The target is a bacterial DUF2958 domain-containing protein: MKLLTEEIRKLILPLYSTEEVEEKVAVVKFFDPYSSWTWYVIEGEEQENGDYLFFGLVHGFEREYGYFALNELESIDFMGAPRIERDLYFSPTPVSKL

The starting nanobody, numbered sequentially along the chain: QVQLVESGGGLVQPGGSLRLSCAASGFTIDSFTLGWFRQDPGKEREFVAALNGLIGKTAYADSVKGRFTISRDNAKNTLYLQMNNPKPEDTAVYYCARHLAFLPRQYPDDVQYWGQGTQVTVSS

The two are predicted to dock like this:
């Protein structure tokens, strides 16, 4: 499954643009169908090397804001197959409700 | 296959310096969060430092802040840990790690791939 499409890219705010926003809104959800790890995207930006850097809420060992790259997500695999999926039913959601 | 291979460990005197290297293969390091953990026998692995090269952010454990410096060389696909002013309590096996994300709190559970480790011994 393609994680970052042109349609999804248009929903993502520029990196660092919500620093002063108290109630941030996640616009994309990536998840591992074989674990509880979930990456909620708030901001992002294409990088000089062609990768895409995200800022968002990461629900992993704990729930915390962090940074993650598209290549990092795409490198997570099961037996050589990409493992991370984009939730096609996710709509923009305030972080407080995640 | 992703591999992380540490080198540069050994015996160092207090107040000296040592530089650890982690050669990465199977991926290019510039997009990934990489870091160092360390472990004493019988204890859990302890966070030391992390770096995300895309955003240029670093994080350090309080016990090493101001003494250790994490860095990278993208051309060599290699991560470094410069250990200045080492103390006897810095004696440990040091592990290179590739993290799932760059997070404020750094736990072993956040690590996708580990190196095999390199021993650092700070003489008394």
């Amino acid at each position: 499954m393609k994680l970052l499409t042109e349609e999804i890219r248009k929903l993502i705010l520029p990196l660092y643009s919500t620093e002063e926003v108290e109630e941030k809104v996640a616009v994309v959800k990536f998840f591992d169908p074989y674990s509880s790890w979930t990456w909620y995207v708030i901001e992002g930006e294409e990088q000089e090397n062609g990768d895409y850097l995200f800022f968002g809420l990461v629900h992993g060992f704990e729930r915390e804001y962090g940074y993650f790259a598209l290549n990092e997500l795409e490198s997570i695999d099961f037996m050589g197959a990409p493992r991370i999926e984009r939730d096609l039913y996710f709509s923009p959601t305030p972080v407080s409700k995640l | 296959q992703v591999q992380l291979v540490e080198s540069g460990g050994g015996l160092v005197q207090p107040g000296g310096s040592l530089r650890l290297s982690c050669a990465a293969s199977g991926f290019t390091i510039d997009s990934f969060t990489l870091g160092w953990f360390r472990q004493d026998p019988g204890k859990e692995r302890e966070f030391v430092a992390a770096l995300n090269g895309l955003i240029g952010k670093t994080a350090y454990a309080d016990s090493v802040k101001g003494r250790f410096t994490i860095s990278r060389d993208n051309a060599k696909n290699t991560l470094y840990l410069q250990m200045n002013n080492p103390k006897p309590e810095d004696t440990a096996v040091y592990y290179c790690a590739r993290h799932l994300a760059f997070l404020p709190r750094q736990y072993p559970d956040d690590v996708q791939y580990w190196g095999q480790g390199t021993q650092v011994t700070v003489s008394s």

Nothing here rests on binding measurements; every structure and every effect is a prediction.

## Step 1: L54S+F102Y

Binder Leu54, in CDR2, packs against target Gln47, Asp51 and Leu53, while Phe102, in CDR3, rests on target Tyr67 and shares a backbone hydrogen bond with it. In the complex, L54S+F102Y is predicted to reduce affinity.

Tyr102 keeps both interactions, but Ser54 only grazes target Gln47, and binder Arg105 loses its backbone hydrogen bond to target Glu64. The missing leucine bulk is the likelier cause, though the pair doesn't isolate it. The starting design remains the baseline.

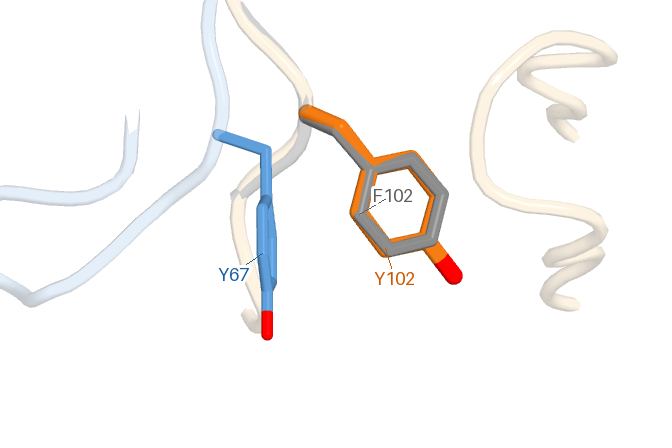
F102Y beside target Tyr67, with the old side chain gray, the new one orange and the target blue. Here and below, any dashes link polar atoms that lie close in one sampled model; the text counts only contacts that most of the models share.

## Step 2: D109S+Y113S

Both positions are in CDR3, where Asp109 lies against target Phe61 and Tyr113 brushes target Asp77. Let's talk about the pair: it is predicted to help binding.

Ser109 only skims target Trp37 and Phe61, and Ser113 has no lasting contact, so new contacts don't explain the gain. Removing a negative charge near an acidic target surface may help, but neither mutation can be credited alone. Both enter the baseline.

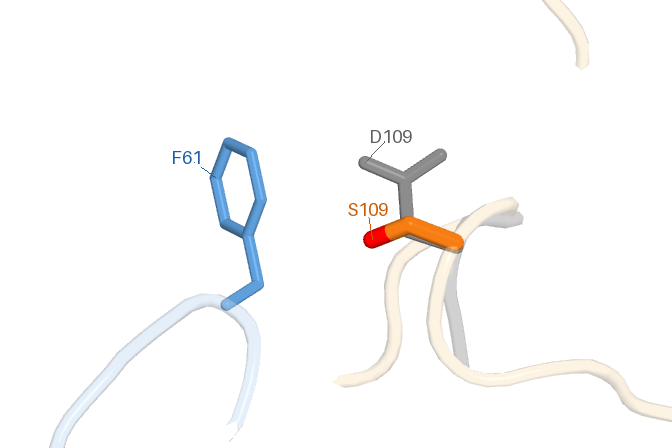
D109S next to target Phe61.

## Step 3: L103G+S109N

In CDR3, Leu103 packs against target Val58 and Glu64, and Ser109 lightly touches target Trp37 and Phe61. What L103G+S109N produces is much weaker predicted binding.

The variant has no reliable docked position. Glycine removes a hydrophobic side chain and makes the loop more flexible, which could explain this, although Asn109 may contribute. Neither mutation is kept.

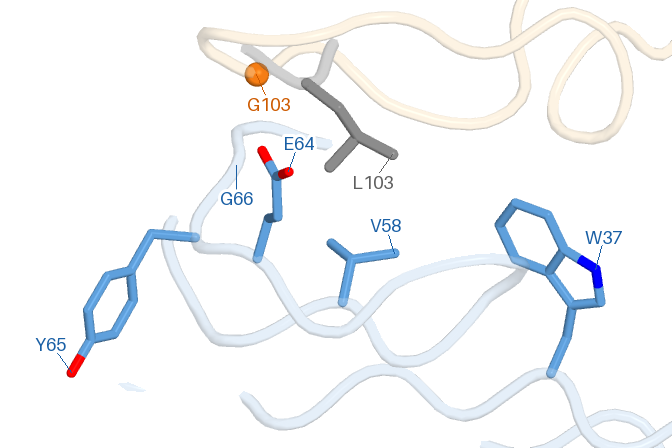
L103G among target Trp37, Val58, Glu64, Tyr65 and Gly66.

## Step 4: S31F

Ser31, in CDR1, hydrogen-bonds to target Asn49 and Asp51. When it comes to S31F, predicted binding gets far worse.

No convincing complex emerges. A phenyl ring cannot replace the hydroxyl's hydrogen bonds and is probably too bulky for this polar spot. Ser31 stays.

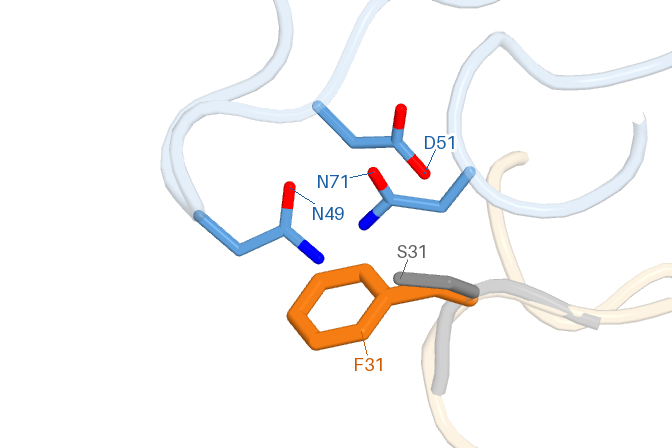
S31F laid onto the earlier pose, near target Asn49, Asp51 and Asn71.

## Step 5: R105L

Arg105, in CDR3, lies against target Glu62, forms salt bridges with Glu62 and Glu64, and makes a backbone hydrogen bond to Glu64. The R105L variant is a strongly affinity-reducing change in the prediction.

Its placement on the target becomes uncertain. The likely problem is that leucine offers two carboxylates no hydrogen-bonding partner. The baseline keeps Arg105.

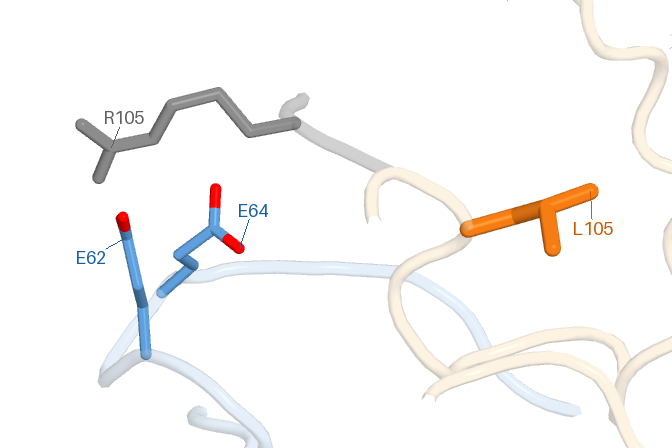
R105L overlaid on the earlier pose, with target Glu62 and Glu64.

## Step 6: S31T

This mutation adds a methyl group to binder Ser31, the hydrogen-bonding partner of target Asn49 and Asp51. It is predicted to hurt binding badly.

Thr31 makes only glancing contact with target Asn49, Asp51, Ala69, Asn71 and Glu72, and both hydrogen bonds are gone. Branching next to the backbone may stop the hydroxyl from pointing where it needs to, so similar chemistry isn't enough. The mutation is dropped.

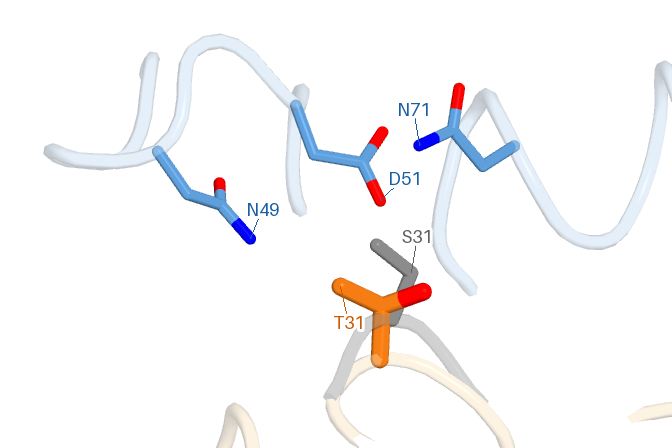
S31T near target Asn49, Asp51 and Asn71.

## Step 7: L100Q+S109G

In CDR3, Leu100 sits against target Trp37 and Ile76, while Ser109 grazes target Trp37 and Phe61. Together, these mutations give much weaker predicted binding.

The model finds no dependable binding arrangement. A polar amide probably suits the tryptophan and isoleucine patch poorly, and glycine could also loosen the loop. The two effects can't be separated, and the baseline is unchanged.

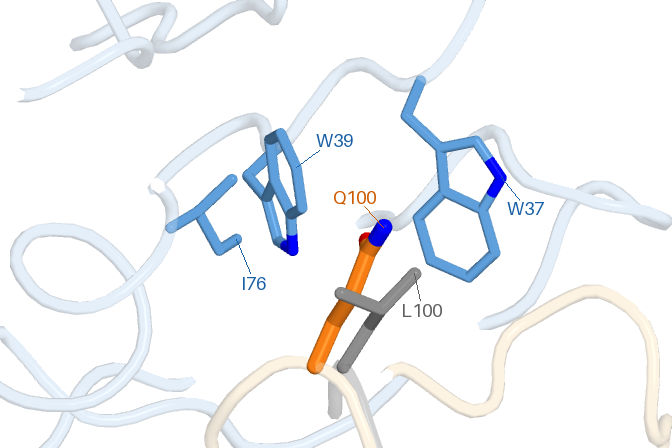
L100Q placed on the earlier pose, beside target Trp37, Trp39 and Ile76.

## Step 8: Y107E

Tyr107, in CDR3, packs against target Phe61 and Glu62 and hydrogen-bonds to Glu62. With Y107E, predicted binding gets worse.

Glu107 makes no persistent contact. Binder Arg105 also loses its salt bridge to target Glu64, and binder Asp110 ends up near that same negative charge. The mutation probably costs twice, by removing ring packing and by adding an acid beside acids. Tyr107 is retained.

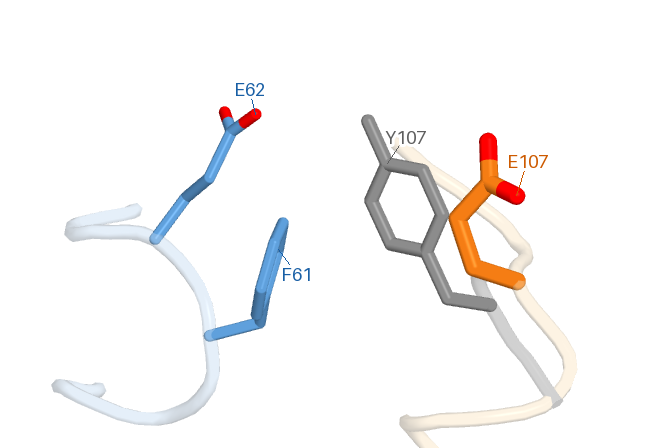
Y107E with target Phe61 and Glu62.

## Step 9: P104A+R105N

In CDR3, Pro104 rests on target Glu64, and Arg105 pairs with both target Glu62 and Glu64. For the complex, P104A+R105N is predicted to be roughly affinity-neutral.

Ala104 makes a backbone hydrogen bond to Glu64. Asn105 hydrogen-bonds to both glutamates, packs on Glu62 and keeps the backbone bond to Glu64. Set against R105L, this suggests that neutral hydrogen bonds can stand in for the salt bridges, at least alongside Ala104. With no gain, the baseline stays.

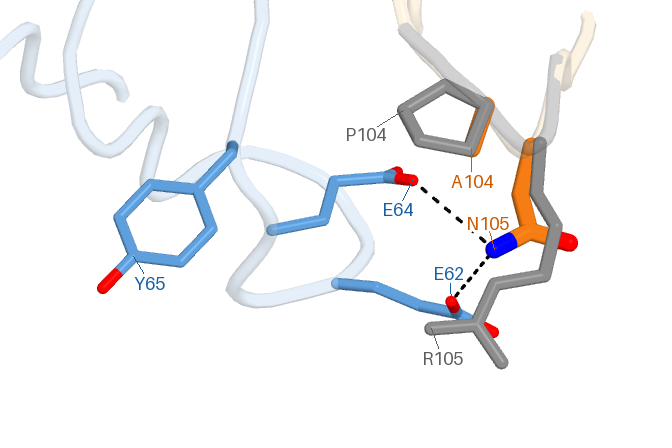
P104A and R105N beside target Glu62, Glu64 and Tyr65.

## Step 10: N52L

Asn52, in CDR2, makes only slight contact with target Leu53 and Tyr67. Swapping it for leucine is predicted to help binding.

Leu52 packs against both residues. Binder Leu54 also picks up target Ala69, while binder Ile55 gives up its packing on Tyr67. Leucine plausibly fits this patch better than the short amide, though the neighbors rearrange too, so hydrophobicity may not be the whole reason. N52L joins the baseline.

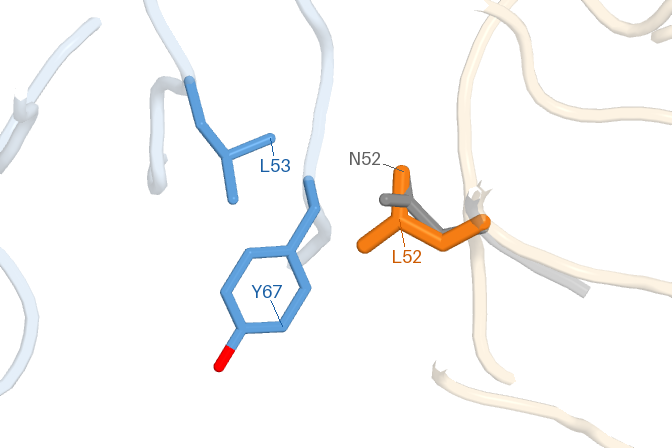
N52L next to target Leu53 and Tyr67.

## Step 11: S31N

Binder Ser31 still hydrogen-bonds to target Asn49 and Asp51. What S31N produces is essentially unaltered predicted binding.

Asn31 keeps both bonds and adds packing on target Asp51 and Asn71. Of the replacements at this position, it alone shows those bonds and holds its ground, which suggests that they matter more than extra contact. The baseline keeps serine.

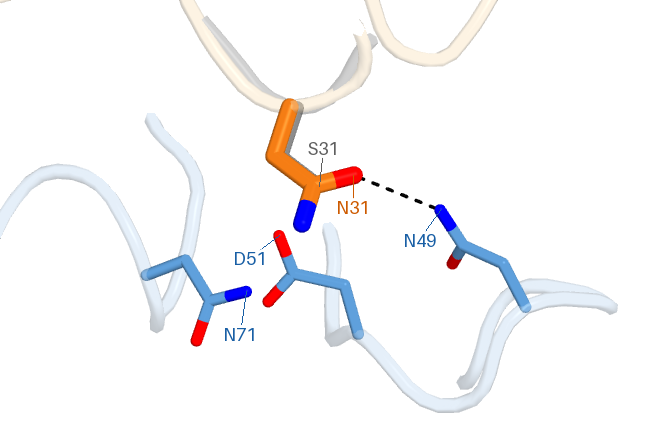
S31N with target Asn49, Asp51 and Asn71.

## Step 12: L54F

Binder Leu54 now packs against target Gln47, Asp51, Leu53 and Ala69. When it comes to L54F, predicted binding gets worse.

Phe54 keeps the first three and reaches target Asn49 but loses Ala69, while binder Ile55 regains target Tyr67. The contacts don't clearly explain the drop; a flat ring may simply fit this partly polar site less well than leucine. Leu54 stays.

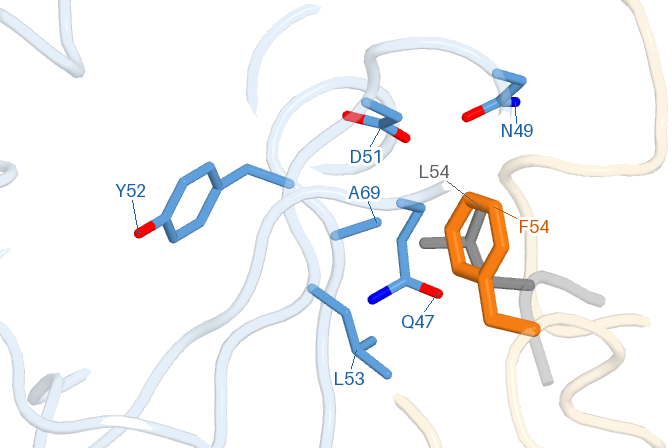
L54F among target Gln47, Asn49, Asp51, Tyr52, Leu53 and Ala69.

## Step 13: H99L

His99, near the start of CDR3, only brushes target Glu72. The H99L variant is predicted to be an affinity-enhancing change.

Leu99 touches Glu72 just as lightly, so the interface contacts offer no explanation. One possibility is that leucine helps support the loop from within the nanobody. H99L is carried forward.

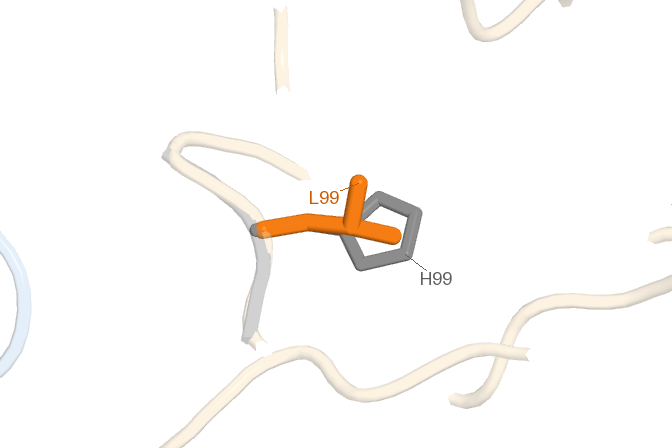
H99L, with no target residue near enough to be drawn.

## Step 14: S109I

Binder Ser109 sits at the edge of target Trp37 and Phe61. Putting isoleucine there is predicted to hurt binding.

Ile109 finds no stable contact, and the rest of CDR3 adjusts. Leu100 gains a backbone hydrogen bond to target Trp39, Arg105 packs on target Glu64, and Pro108 meets target Trp37. However, Arg98 loses its hydrogen bond to target Ser75, and Tyr107 loses both its packing on target Phe61 and its bond to target Glu62. The branched side chain seems to disturb the loop at a net cost, so Ser109 remains.

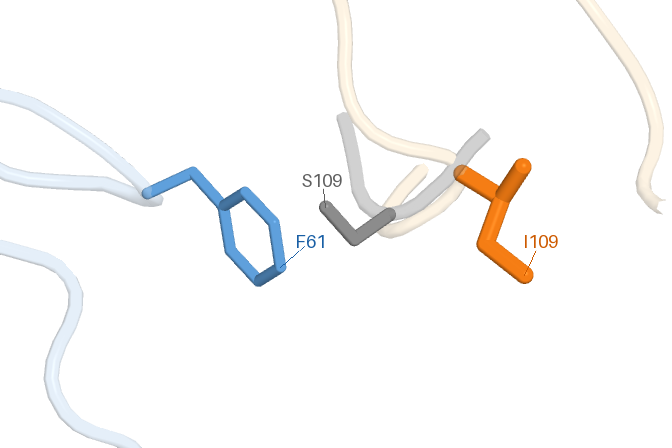
S109I near target Phe61.

## Step 15: L52E

Binder Leu52 packs against target Leu53 and Tyr67. The result of L52E is predicted binding that is about the same.

Glu52 touches those residues only lightly, but binder Ile55 resumes packing on Tyr67, which may compensate. This tempers the lesson of step 10, since position 52 apparently need not be hydrophobic. The baseline keeps Leu52.

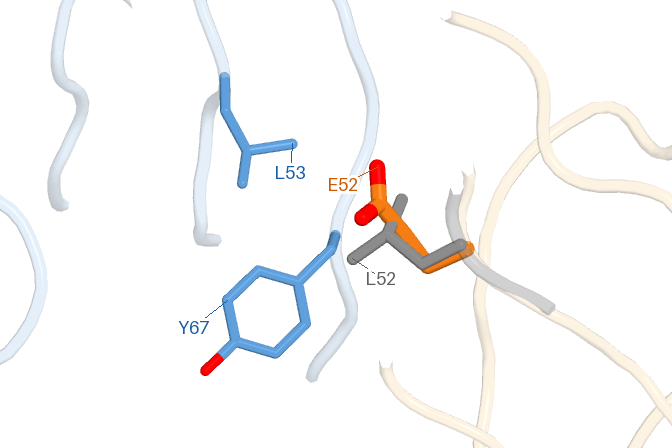
L52E beside target Leu53 and Tyr67.

## Step 16: L54F+R105Y

Binder Leu54 contacts target Gln47, Asp51, Leu53 and Ala69, and in this baseline Arg105 holds target Glu64 through just a backbone hydrogen bond. With L54F+R105Y, predicted binding gets far worse.

The nanobody shifts on the target. Phe54 keeps leucine's partners and adds target Asn49, but Tyr105 makes no steady contact. Binder Leu100 and Ala101 gain interactions with target Glu72, and Phe102 with target Phe68, while Thr33 loses a hydrogen bond to Glu72 and Leu52 loses its packing. L54F alone was already unfavorable on an earlier baseline, and the larger drop suggests that tyrosine at 105 adds to the damage. Both are discarded.

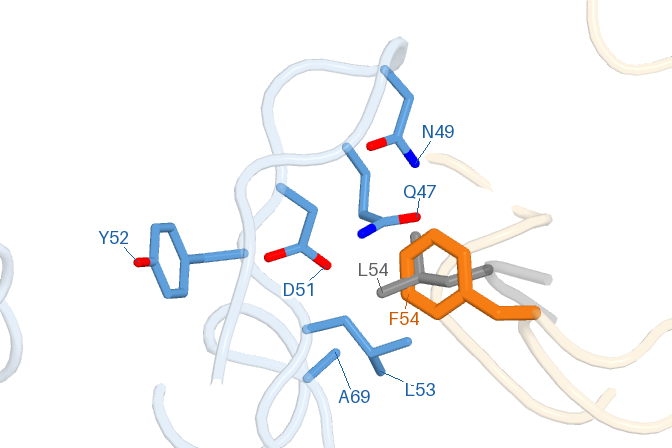
L54F with target Gln47, Asn49, Asp51, Tyr52, Leu53 and Ala69.

## Step 17: L103M

Binder Leu103 currently packs against target Val58. In the modelled complex, L103M is close to affinity-neutral.

Met103 keeps Val58 and reaches target Glu64, but binder Pro104 and Arg105 lose their contacts with that glutamate. It looks like an even trade, with either hydrophobic side chain able to cover the valine. The baseline is unchanged.

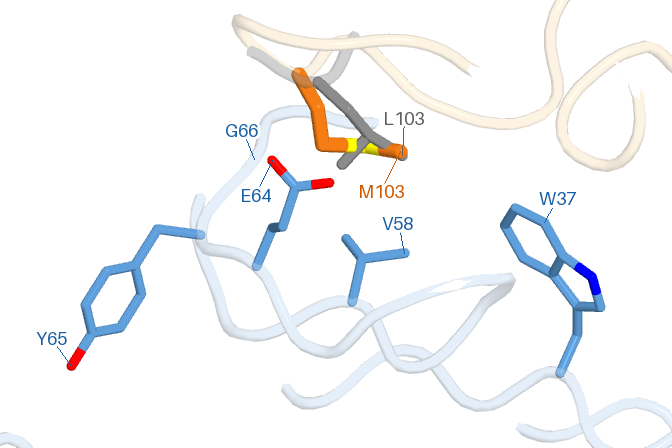
L103M among target Trp37, Val58, Glu64, Tyr65 and Gly66.

## Step 18: A101L+F102T

In CDR3, Ala101 lightly touches target Trp39, Val58, Tyr67 and Phe68, while Phe102 packs on Tyr67 and pairs with its backbone. The two mutations are predicted to hurt binding severely.

No trustworthy complex is obtained. Leucine may overcrowd the space around alanine, and threonine removes the ring that lies on Tyr67; either could be responsible. Neither is kept.

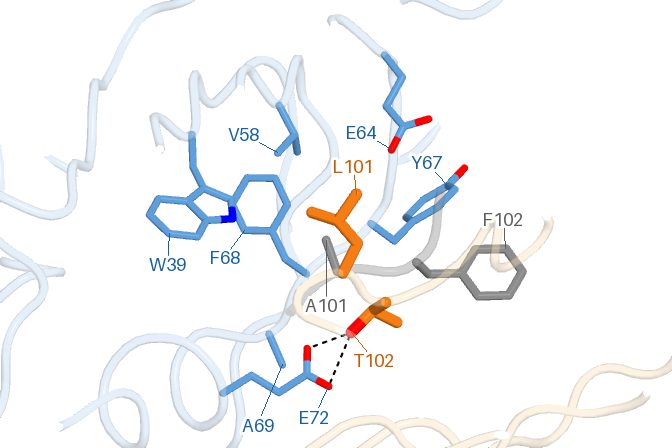
A101L and F102T with target Trp39, Val58, Glu64, Tyr67, Phe68, Ala69 and Glu72.

## What the predictions favor

The best design is the step 13 baseline, carrying N52L+H99L+D109S+Y113S. It has a confidently modelled interface and is predicted to bind far better than the start.

Its sequence is: QVQLVESGGGLVQPGGSLRLSCAASGFTIDSFTLGWFRQDPGKEREFVAALLGLIGKTAYADSVKGRFTISRDNAKNTLYLQMNNPKPEDTAVYYCARLLAFLPRQYPSDVQSWGQGTQVTVSS

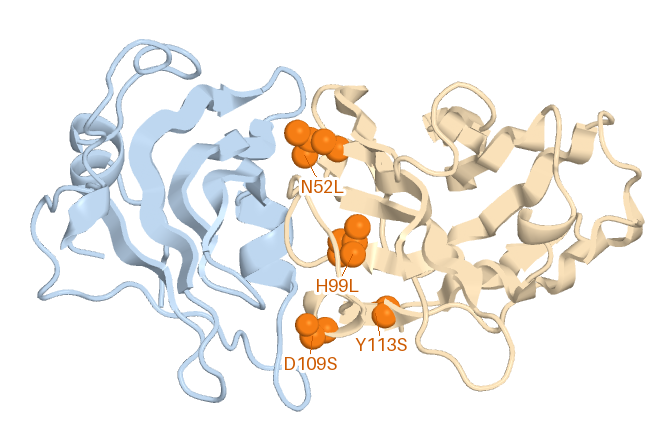
The final complex, with the target pale blue, the binder pale orange and the side chains that differ from the start as orange spheres.

In CDR1, the predictions favor serine or asparagine at 31 to hydrogen-bond with target Asn49 and Asp51. Binder Phe32, Thr33 and Arg98 engage the target's Asn71, Glu72 and Ser75, but they are never varied, so their preferences are untested. In CDR2, leucine is favored at 54 and works at 52, where glutamate is also tolerated.

CDR3 appears to need hydrophobic side chains at 100, against target Trp37 and Ile76, and at 103, against target Val58. It also seems to want a small residue at 101 and an aromatic at 102, whose backbone pairs with target Tyr67. Those readings rest largely on paired mutations. Around target Phe61, Glu62 and Glu64, the predictions favor tyrosine at 107 and arginine at 105, or asparagine together with Ala104. Leu99 and the Ser109 and Ser113 pair help while making little contact.

The choices to avoid are threonine or phenylalanine at 31, phenylalanine at 54, leucine and probably tyrosine at 105, isoleucine at 109, and a negative charge at 107 beside the target's glutamates.